The residue that stands out at this site is a tryptophan, the only one in the whole target. The target is a nucleotidyltransferase domain-containing protein from Pseudobdellovibrionaceae, and the binder is an 87-residue minibinder. Everything below, shapes and outcomes alike, was computed by a structure prediction model, and nobody has checked it at the bench.

Target sequence: MAVVDEKLQHIIQTLKQEFQPKRILLFGSRGRGDHHAHSDYDLVLVGAISSLSKIERMQRASDLLYPLGVTADVFFYSEEEFNDWKTEFSSIPEVASREGRELDLG

Starting binder: RPHRVFSAEFKLRAGRLVASYLRVEAEDLELVWVDDPDEGTAVLTLPDGIRARFDDDGNIAMRDADGGRVPALAASTHAAIMRLLFQ

Predicted structure:
């Protein structure tokens, strides 16, 4: 039986609504499955739609997730940028691809 | 144009490089050297001869002195660096 993470579902819906990404990946301890209840969420959004700069998007995502009681680091990439960088060992796209998991956006 | 120079001390924790602190060293910054000094990116001082290069989008490539692989930055450390570089 799959364990339902209600907070994660709220995170997904919040980020979908705001950024309309093509993909969301969860990485870090929660992506690996060795997290504890208070671990941060480390997230990658690929193909988000936004006129904001990357740093502005990261701040906006943090502000949106704060009311959910979520501490998160959210990184943004275009599809091309993600594909280019996922082969660079230790880059965020590479770590997310290697150790993370893609979230079901429905 | 000026870029911030900052310092950090890194520890390896659960296979990731985690900054024990991260602060701006100078406020009127000039372009600092990188492995590719013509790129105009900020440089982190890393232990054991590790070199890092940042692009304008906040992507980081890291290699040791021999060009080999190094542990990834923790996500929180990477995000903190981006906030310092691009604010």

That tryptophan is the target's Trp85, on a helix. In the starting design, the binder's Asp55, Asn59 and Ala61, on two neighboring strands, packed against it, and Asn59 also hydrogen-bonded to the target's Glu81. Next to it, the target's loop from Glu88 to Ser91 met the binder's Met62, Arg63, Arg69, Val70 and Ala72. Further over, the binder's second helix laid Ala75, His78, Ala79 and Met82 over a greasy patch centered on the target's Phe75.

Each mutant below was built on the working design, meaning the best one so far, and compared with it.

### D57Q + S76T

Once the D57Q + S76T mutant was considered, predicted binding stayed about level with the working design, which was kept. The binder's Asp57, in a loop, had a backbone hydrogen bond to the target's Lys54 and sat near Glu81, a like charge. Gln57 kept that bond and lost the repulsion. At position 76, on helix 2, serine and threonine both made only slight contact with the target's Asp73. The lasting bond came from the backbone, which probably explains why the side chain mattered so little.

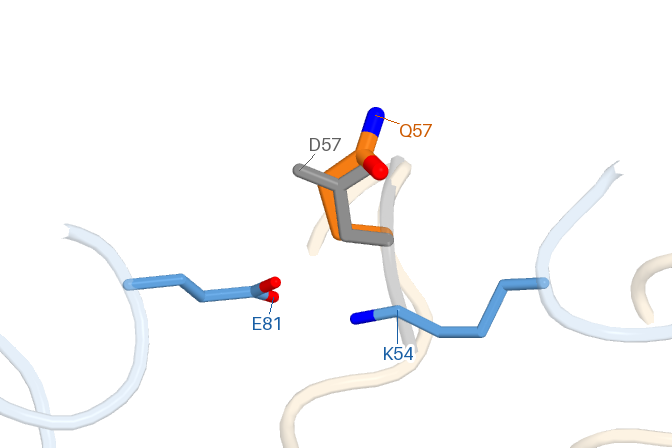
Close-up of D57Q, with the old side chain in gray, the new one in orange, and the target's Lys54 and Glu81 in blue. Only one of the repeated predictions is pictured each time, with dashes for its possible hydrogen bonds; the discussion ignores those that don't recur across predictions.

### E39R + R53K

With E39R + R53K, the binder's modelled hold on the target tightened, a plain gain, and this mutant became the working design. Position 39, in a loop, had no steady contact with the target before or after. On strand 3, the binder's Arg53 had none either, but Lys53 packed on the target's Trp85 and formed a salt bridge with Glu88. A lysine suits a glutamate by charge, though arginine carries the same charge, so charge alone can't be the reason. The two swaps came together, so the credit can't be assigned for certain.

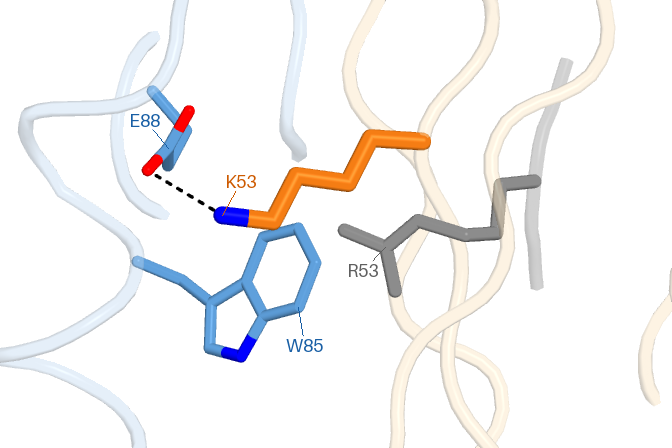
Close-up of R53K beside the target's Trp85 and Glu88.

### R63K + P71Y

The effect of R63K + P71Y on target engagement was a large predicted reduction, so the working design stayed. On strand 4, the binder's Arg63 had packed on the target's Phe89, while Lys63 only grazed it. In the loop, Pro71 had lightly touched the target's Ser90, and Tyr71 made no steady contact. Neighbors suffered too: the binder's Met62 lost its backbone pairing with Phe89 and its packing on Ser90, and Arg69 lost its salt bridge with Glu94. The bulkier tyrosine may have disturbed the loop, but the pair doesn't show which swap did the harm.

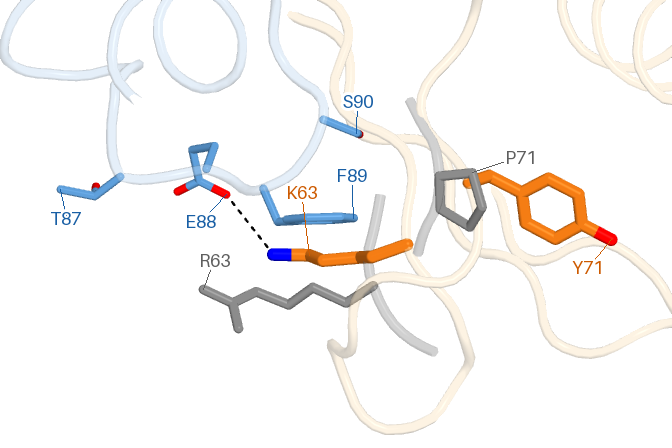
Close-up of R63K + P71Y, with the target's Thr87, Glu88, Phe89 and Ser90.

### S20A

The S20A mutant of the binder was predicted to keep its affinity, and the working design carried on unchanged. Position 20 is on helix 1, and neither serine nor alanine there had a steady contact with the target. The only shift was elsewhere, where the binder's Lys53 also packed on the target's Glu88. A small swap away from the interface would be expected to change little.

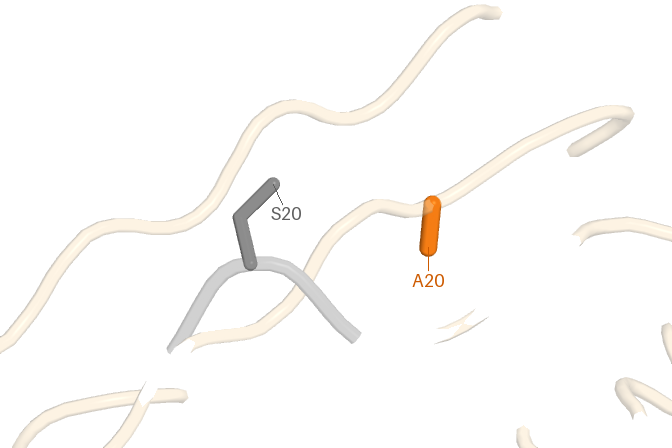
Close-up of S20A, with the old binder laid onto the new pose and no target residue close enough to draw.

### F54L + A61N + R69Y

As a result of F54L + A61N + R69Y, predicted affinity decreased sharply, and the working design was kept. Before the swaps, the binder's Phe54 just brushed the target's Trp85, Ala61 packed on Trp85 and Glu88, and Arg69 packed on Phe89 and Arg98 while forming a salt bridge with Glu94. Afterwards the model couldn't place the binder with confidence, so there are no new contacts to read. Tyrosine can't replace arginine's positive charge opposite Glu94, which is a likely part of the loss, but three swaps at once leave the blame shared.

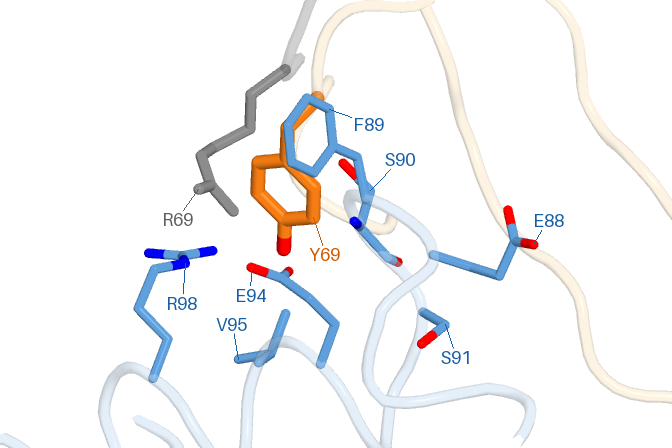
Close-up of R69Y, laid onto the earlier design's pose, with the target's Glu88, Phe89, Ser90, Ser91, Glu94, Val95 and Arg98.

### L12R

Once the L12R mutant was considered, binding was expected to increase by a large margin over the working design, and it took over that role. This was a lone swap, so the credit belongs to it. Yet position 12, on helix 1, had no steady contact with the target as leucine or as arginine. The one recorded change was the binder's Met82 packing on the target's Ile55, which seems too little to explain the size of the gain. An added positive charge might suit a target face with several glutamates, but that is only a guess.

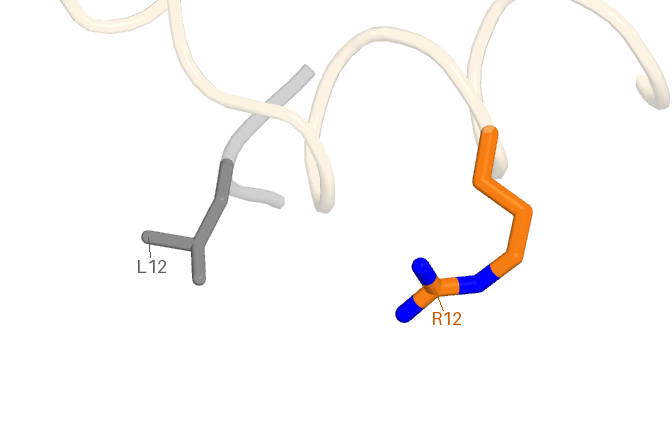
Close-up of L12R, with the old binder laid onto the new pose and no target residue close enough to draw.

### N59F + R69H

With N59F + R69H, the binder's predicted hold on the target loosened badly, and the working design stayed. The binder's Asn59, on strand 4, had hydrogen-bonded to the target's Glu81 and packed on Trp85. Arg69 had its salt bridge with Glu94 and its packing on Phe89 and Arg98. The mutant gave no placement the model trusted. Phenylalanine can't make a side-chain hydrogen bond to Glu81, and histidine is shorter than arginine and mostly uncharged at neutral pH. Either loss could have contributed, and the pair doesn't separate them.

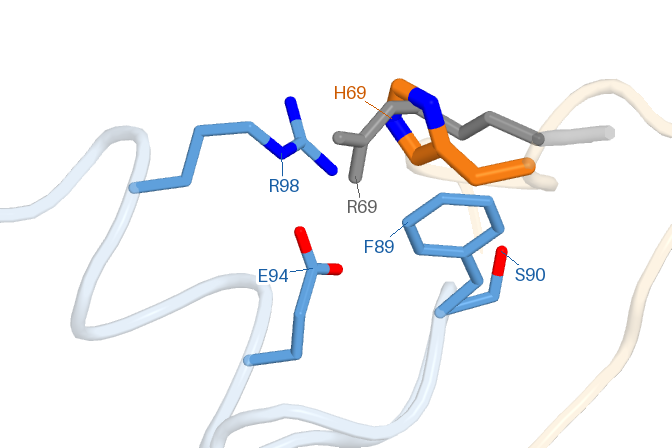
Close-up of R69H, laid onto the earlier design's pose, with the target's Phe89, Ser90, Glu94 and Arg98.

### P71L + A72F

The effect of P71L + A72F on target engagement was again a large predicted reduction, with the working design retained. The binder's Leu71 touched the target's Phe89 and Ser90 only lightly, much as Pro71 had touched Ser90. Phe72 gave up Ala72's packing on Ser90 and landed on Val95 instead. The binder's Met62 and His78 gained hydrogen bonds to Ser90, but Met62 lost its backbone pairing with Phe89, and Arg69 lost its salt bridge with Glu94. Phenylalanine is probably too big for a spot that alanine filled, though Leu71 came along with it.

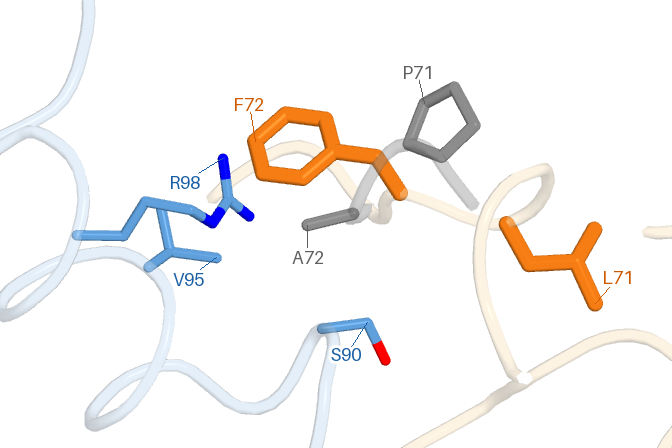
Close-up of P71L + A72F, with the target's Ser90, Val95 and Arg98.

### N59L + R63H + A72H

The N59L + R63H + A72H mutant of the binder was predicted to lose a great deal of affinity, so the working design stood. It altered three contact points at once: the binder's Asn59 against the target's Glu81 and Trp85, Arg63 against Phe89, and Ala72 against Ser90. No confident placement came back. Leucine can't make asparagine's side-chain hydrogen bond, which fits the drop, but the effects of the two histidines can't be told apart from it.

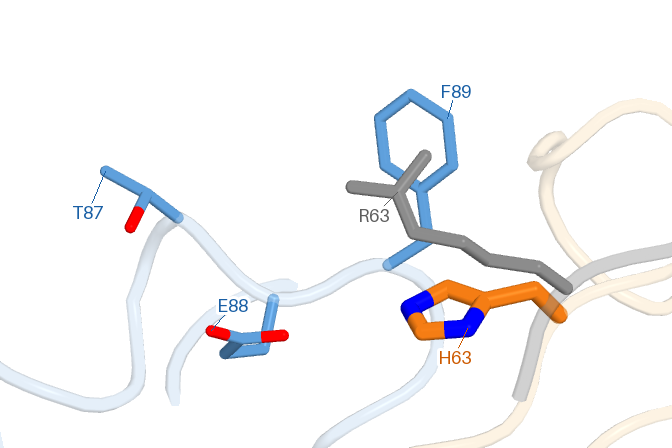
Close-up of R63H, laid onto the earlier design's pose, with the target's Thr87, Glu88 and Phe89.

### F10D

As a result of F10D, predicted affinity decreased plainly, and the working design was kept. Position 10 is on helix 1, and neither phenylalanine nor aspartate had a steady contact with the target there. The contacts therefore don't explain the drop. Phe10 may help hold the binder's own fold together, where a charged residue would fit poorly, but that is inference.

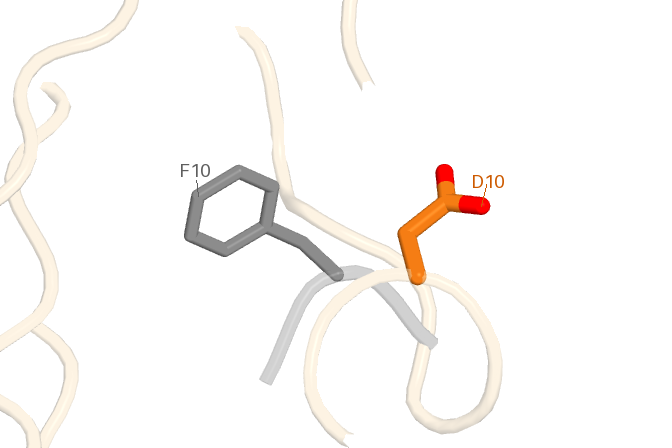
Close-up of F10D, with no target residue close enough to draw.

### D55N + G67A + Q87L

Once the D55N + G67A + Q87L mutant was considered, binding was expected to decrease heavily relative to the working design, which remained in place. The binder's Asn55 still packed on the target's Trp85 but lost Asp55's hydrogen bond to it. It also shed the like charge near Glu81, which on paper should have helped. Ala67 lost a faint touch on Phe89, while Leu87 gained packing on Ile55. Meanwhile the binder's Arg69 let go of both Phe89 and Glu94, and Met62 left Ser90. Losing Arg69's charge pairing is a plausible cause, but no single swap can be blamed.

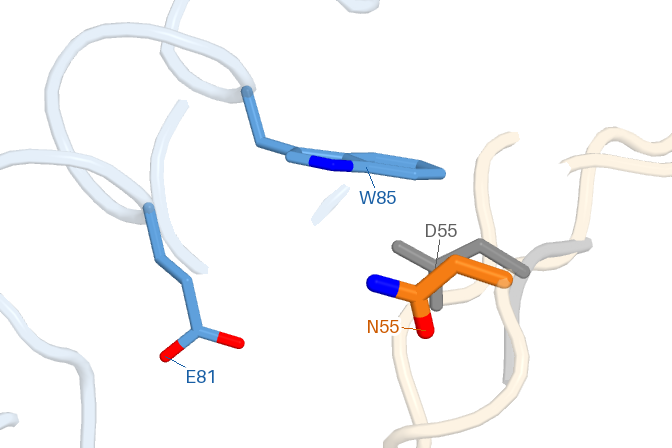
Close-up of D55N beside the target's Glu81 and Trp85.

### F86L

With F86L, the binder's modelled hold on the target was about unchanged, and so was the working design. The binder's Phe86, near the end of helix 2, had only brushed the target's Ile55, whereas Leu86 packed on Lys54 and Ile55. In exchange, the binder's Met82 lost its own packing on those same two residues, while Ala75 picked up Asp73. One greasy side chain seems to have taken over from another, which fits the level result.

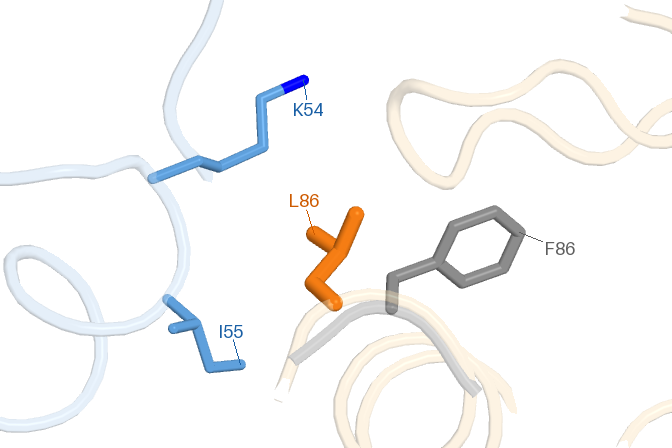
Close-up of F86L beside the target's Lys54 and Ile55.

### N59Q + H78R

The effect of N59Q + H78R on target engagement was a large predicted reduction, and the working design was kept. The binder's Gln59 packed on the target's Tyr77 and Trp85 but lost the hydrogen bond to Glu81. Arg78, on helix 2, kept His78's packing on Phe75 and Ile92, added Ser91, and hydrogen-bonded to the backbone of Ser90. The binder's Asp55 also lost its bond to Trp85. Glutamine has the same amide as asparagine on a longer arm, so reach may matter at 59, but H78R could share the blame.

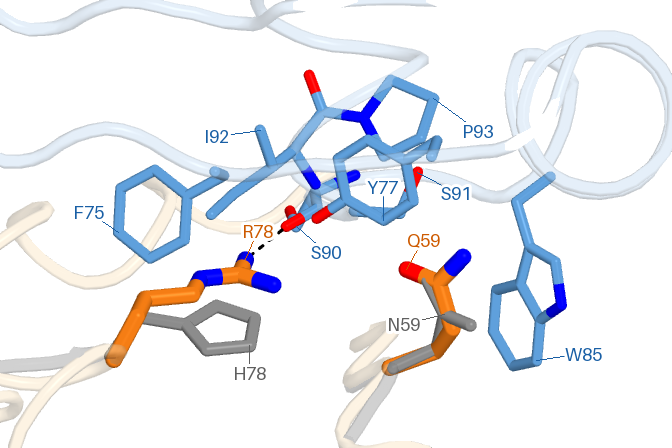
Close-up of N59Q + H78R, with the target's Phe75, Tyr77, Trp85, Ser90, Ser91, Ile92 and Pro93.

### Y21S + D28P + I50T

The Y21S + D28P + I50T mutant of the binder was predicted to gain affinity, a plain improvement, and it became the working design. None of the three positions, on helix 1, in a loop and on strand 3, had a steady contact with the target before or after. The model even dropped two contacts elsewhere: the binder's Lys53 lost its salt bridge with the target's Glu88, and Met82 lost its packing on Ile55. The contacts don't explain this gain, and it can't be divided among the swaps.

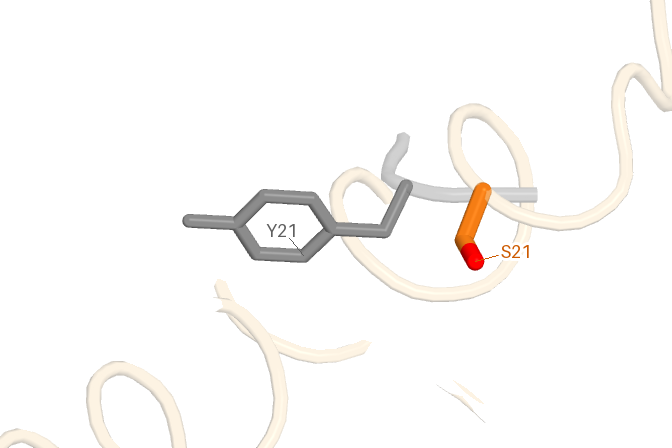
Close-up of Y21S, with no target residue close enough to draw.

### D55P + A75S + R83S

As a result of D55P + A75S + R83S, predicted affinity decreased sharply, and the working design held its place. The binder's Asp55 had packed on the target's Trp85, Ala75 on Phe27, Asp42 and Phe75, and Arg83 had just brushed Ile55. Afterwards no trusted placement remained. Proline often disrupts strands, and position 55 is on one, so D55P is a reasonable suspect, though not an isolated one.

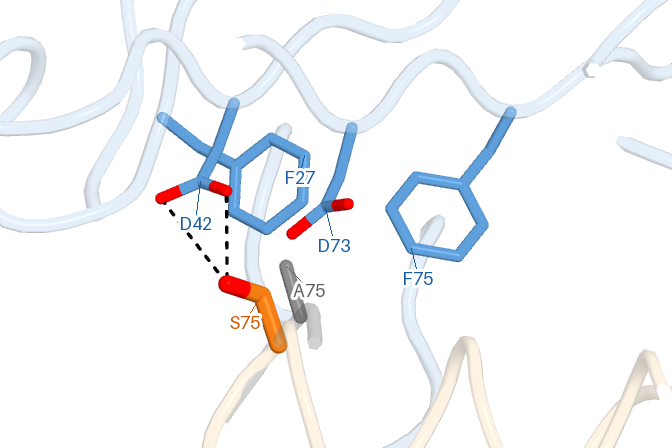
Close-up of A75S, with the target's Phe27, Asp42, Asp73 and Phe75.

### E9R + S21H + R39S

Once the E9R + S21H + R39S mutant was considered, binding was expected to decrease greatly relative to the working design, which was kept. None of these binder positions had a steady contact with the target, before or after. The binder's Lys53 even regained its salt bridge with the target's Glu88. The contacts give no reason for the loss, and the three swaps can't be separated.

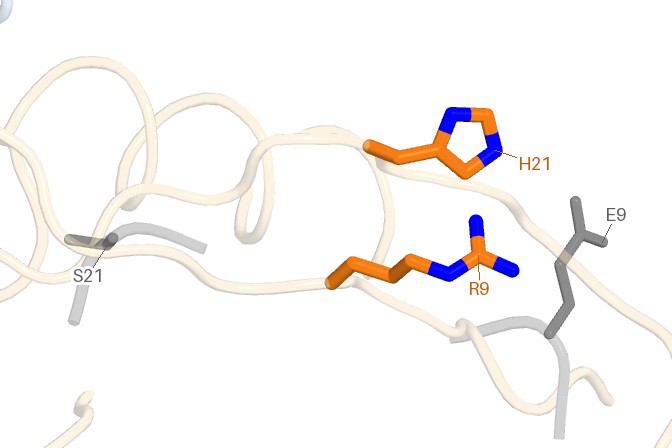
Close-up of E9R + S21H, with the old binder laid onto the new pose and no target residue close enough to draw.

### Where it ended up

The best design overall was the one carrying E39R, R53K, L12R, Y21S, D28P and I50T. It was predicted to bind far better than the starting design, with a confidently modelled interface.

Final binder: RPHRVFSAEFKRRAGRLVASSLRVEAEPLELVWVDDPDRGTAVLTLPDGTRAKFDDDGNIAMRDADGGRVPALAASTHAAIMRLLFQ

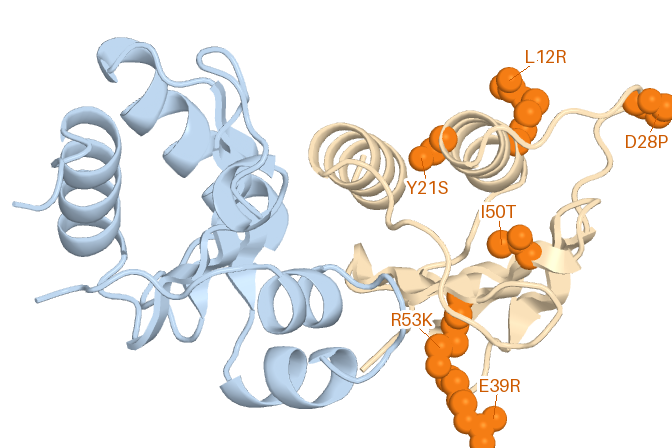
The whole final complex, target in pale blue and binder in pale orange, with the side chains that differ from the start shown as orange spheres.

### What this target wants from a binder

Around the target's Trp85 and Glu81, the predictions favor a short polar residue at binder position 59. Asparagine did both jobs there, and phenylalanine, leucine and glutamine all came with large predicted losses, always alongside other swaps. Aspartate is the safer choice at 55, despite the like charge nearby, and lysine at 53 looks useful.

Against the target's Phe89 and Glu94, they favor keeping arginine at 63 and 69. Position 69 pairs a positive charge with Glu94, and every mutant that changed either arginine was predicted to be far worse. Next to Ser90, small alanine at 72 is favored over phenylalanine or histidine, and Pro71 is best left alone. Over Phe75, small and greasy residues on helix 2 fit well, with Ala75 and His78 kept, though each was tested only in company. Position 86 accepts phenylalanine or leucine.

The largest single-swap gain, L12R, came from a position with no steady target contact, and F10D showed that such positions can also cost predicted affinity. They deserve testing, preferably one swap at a time.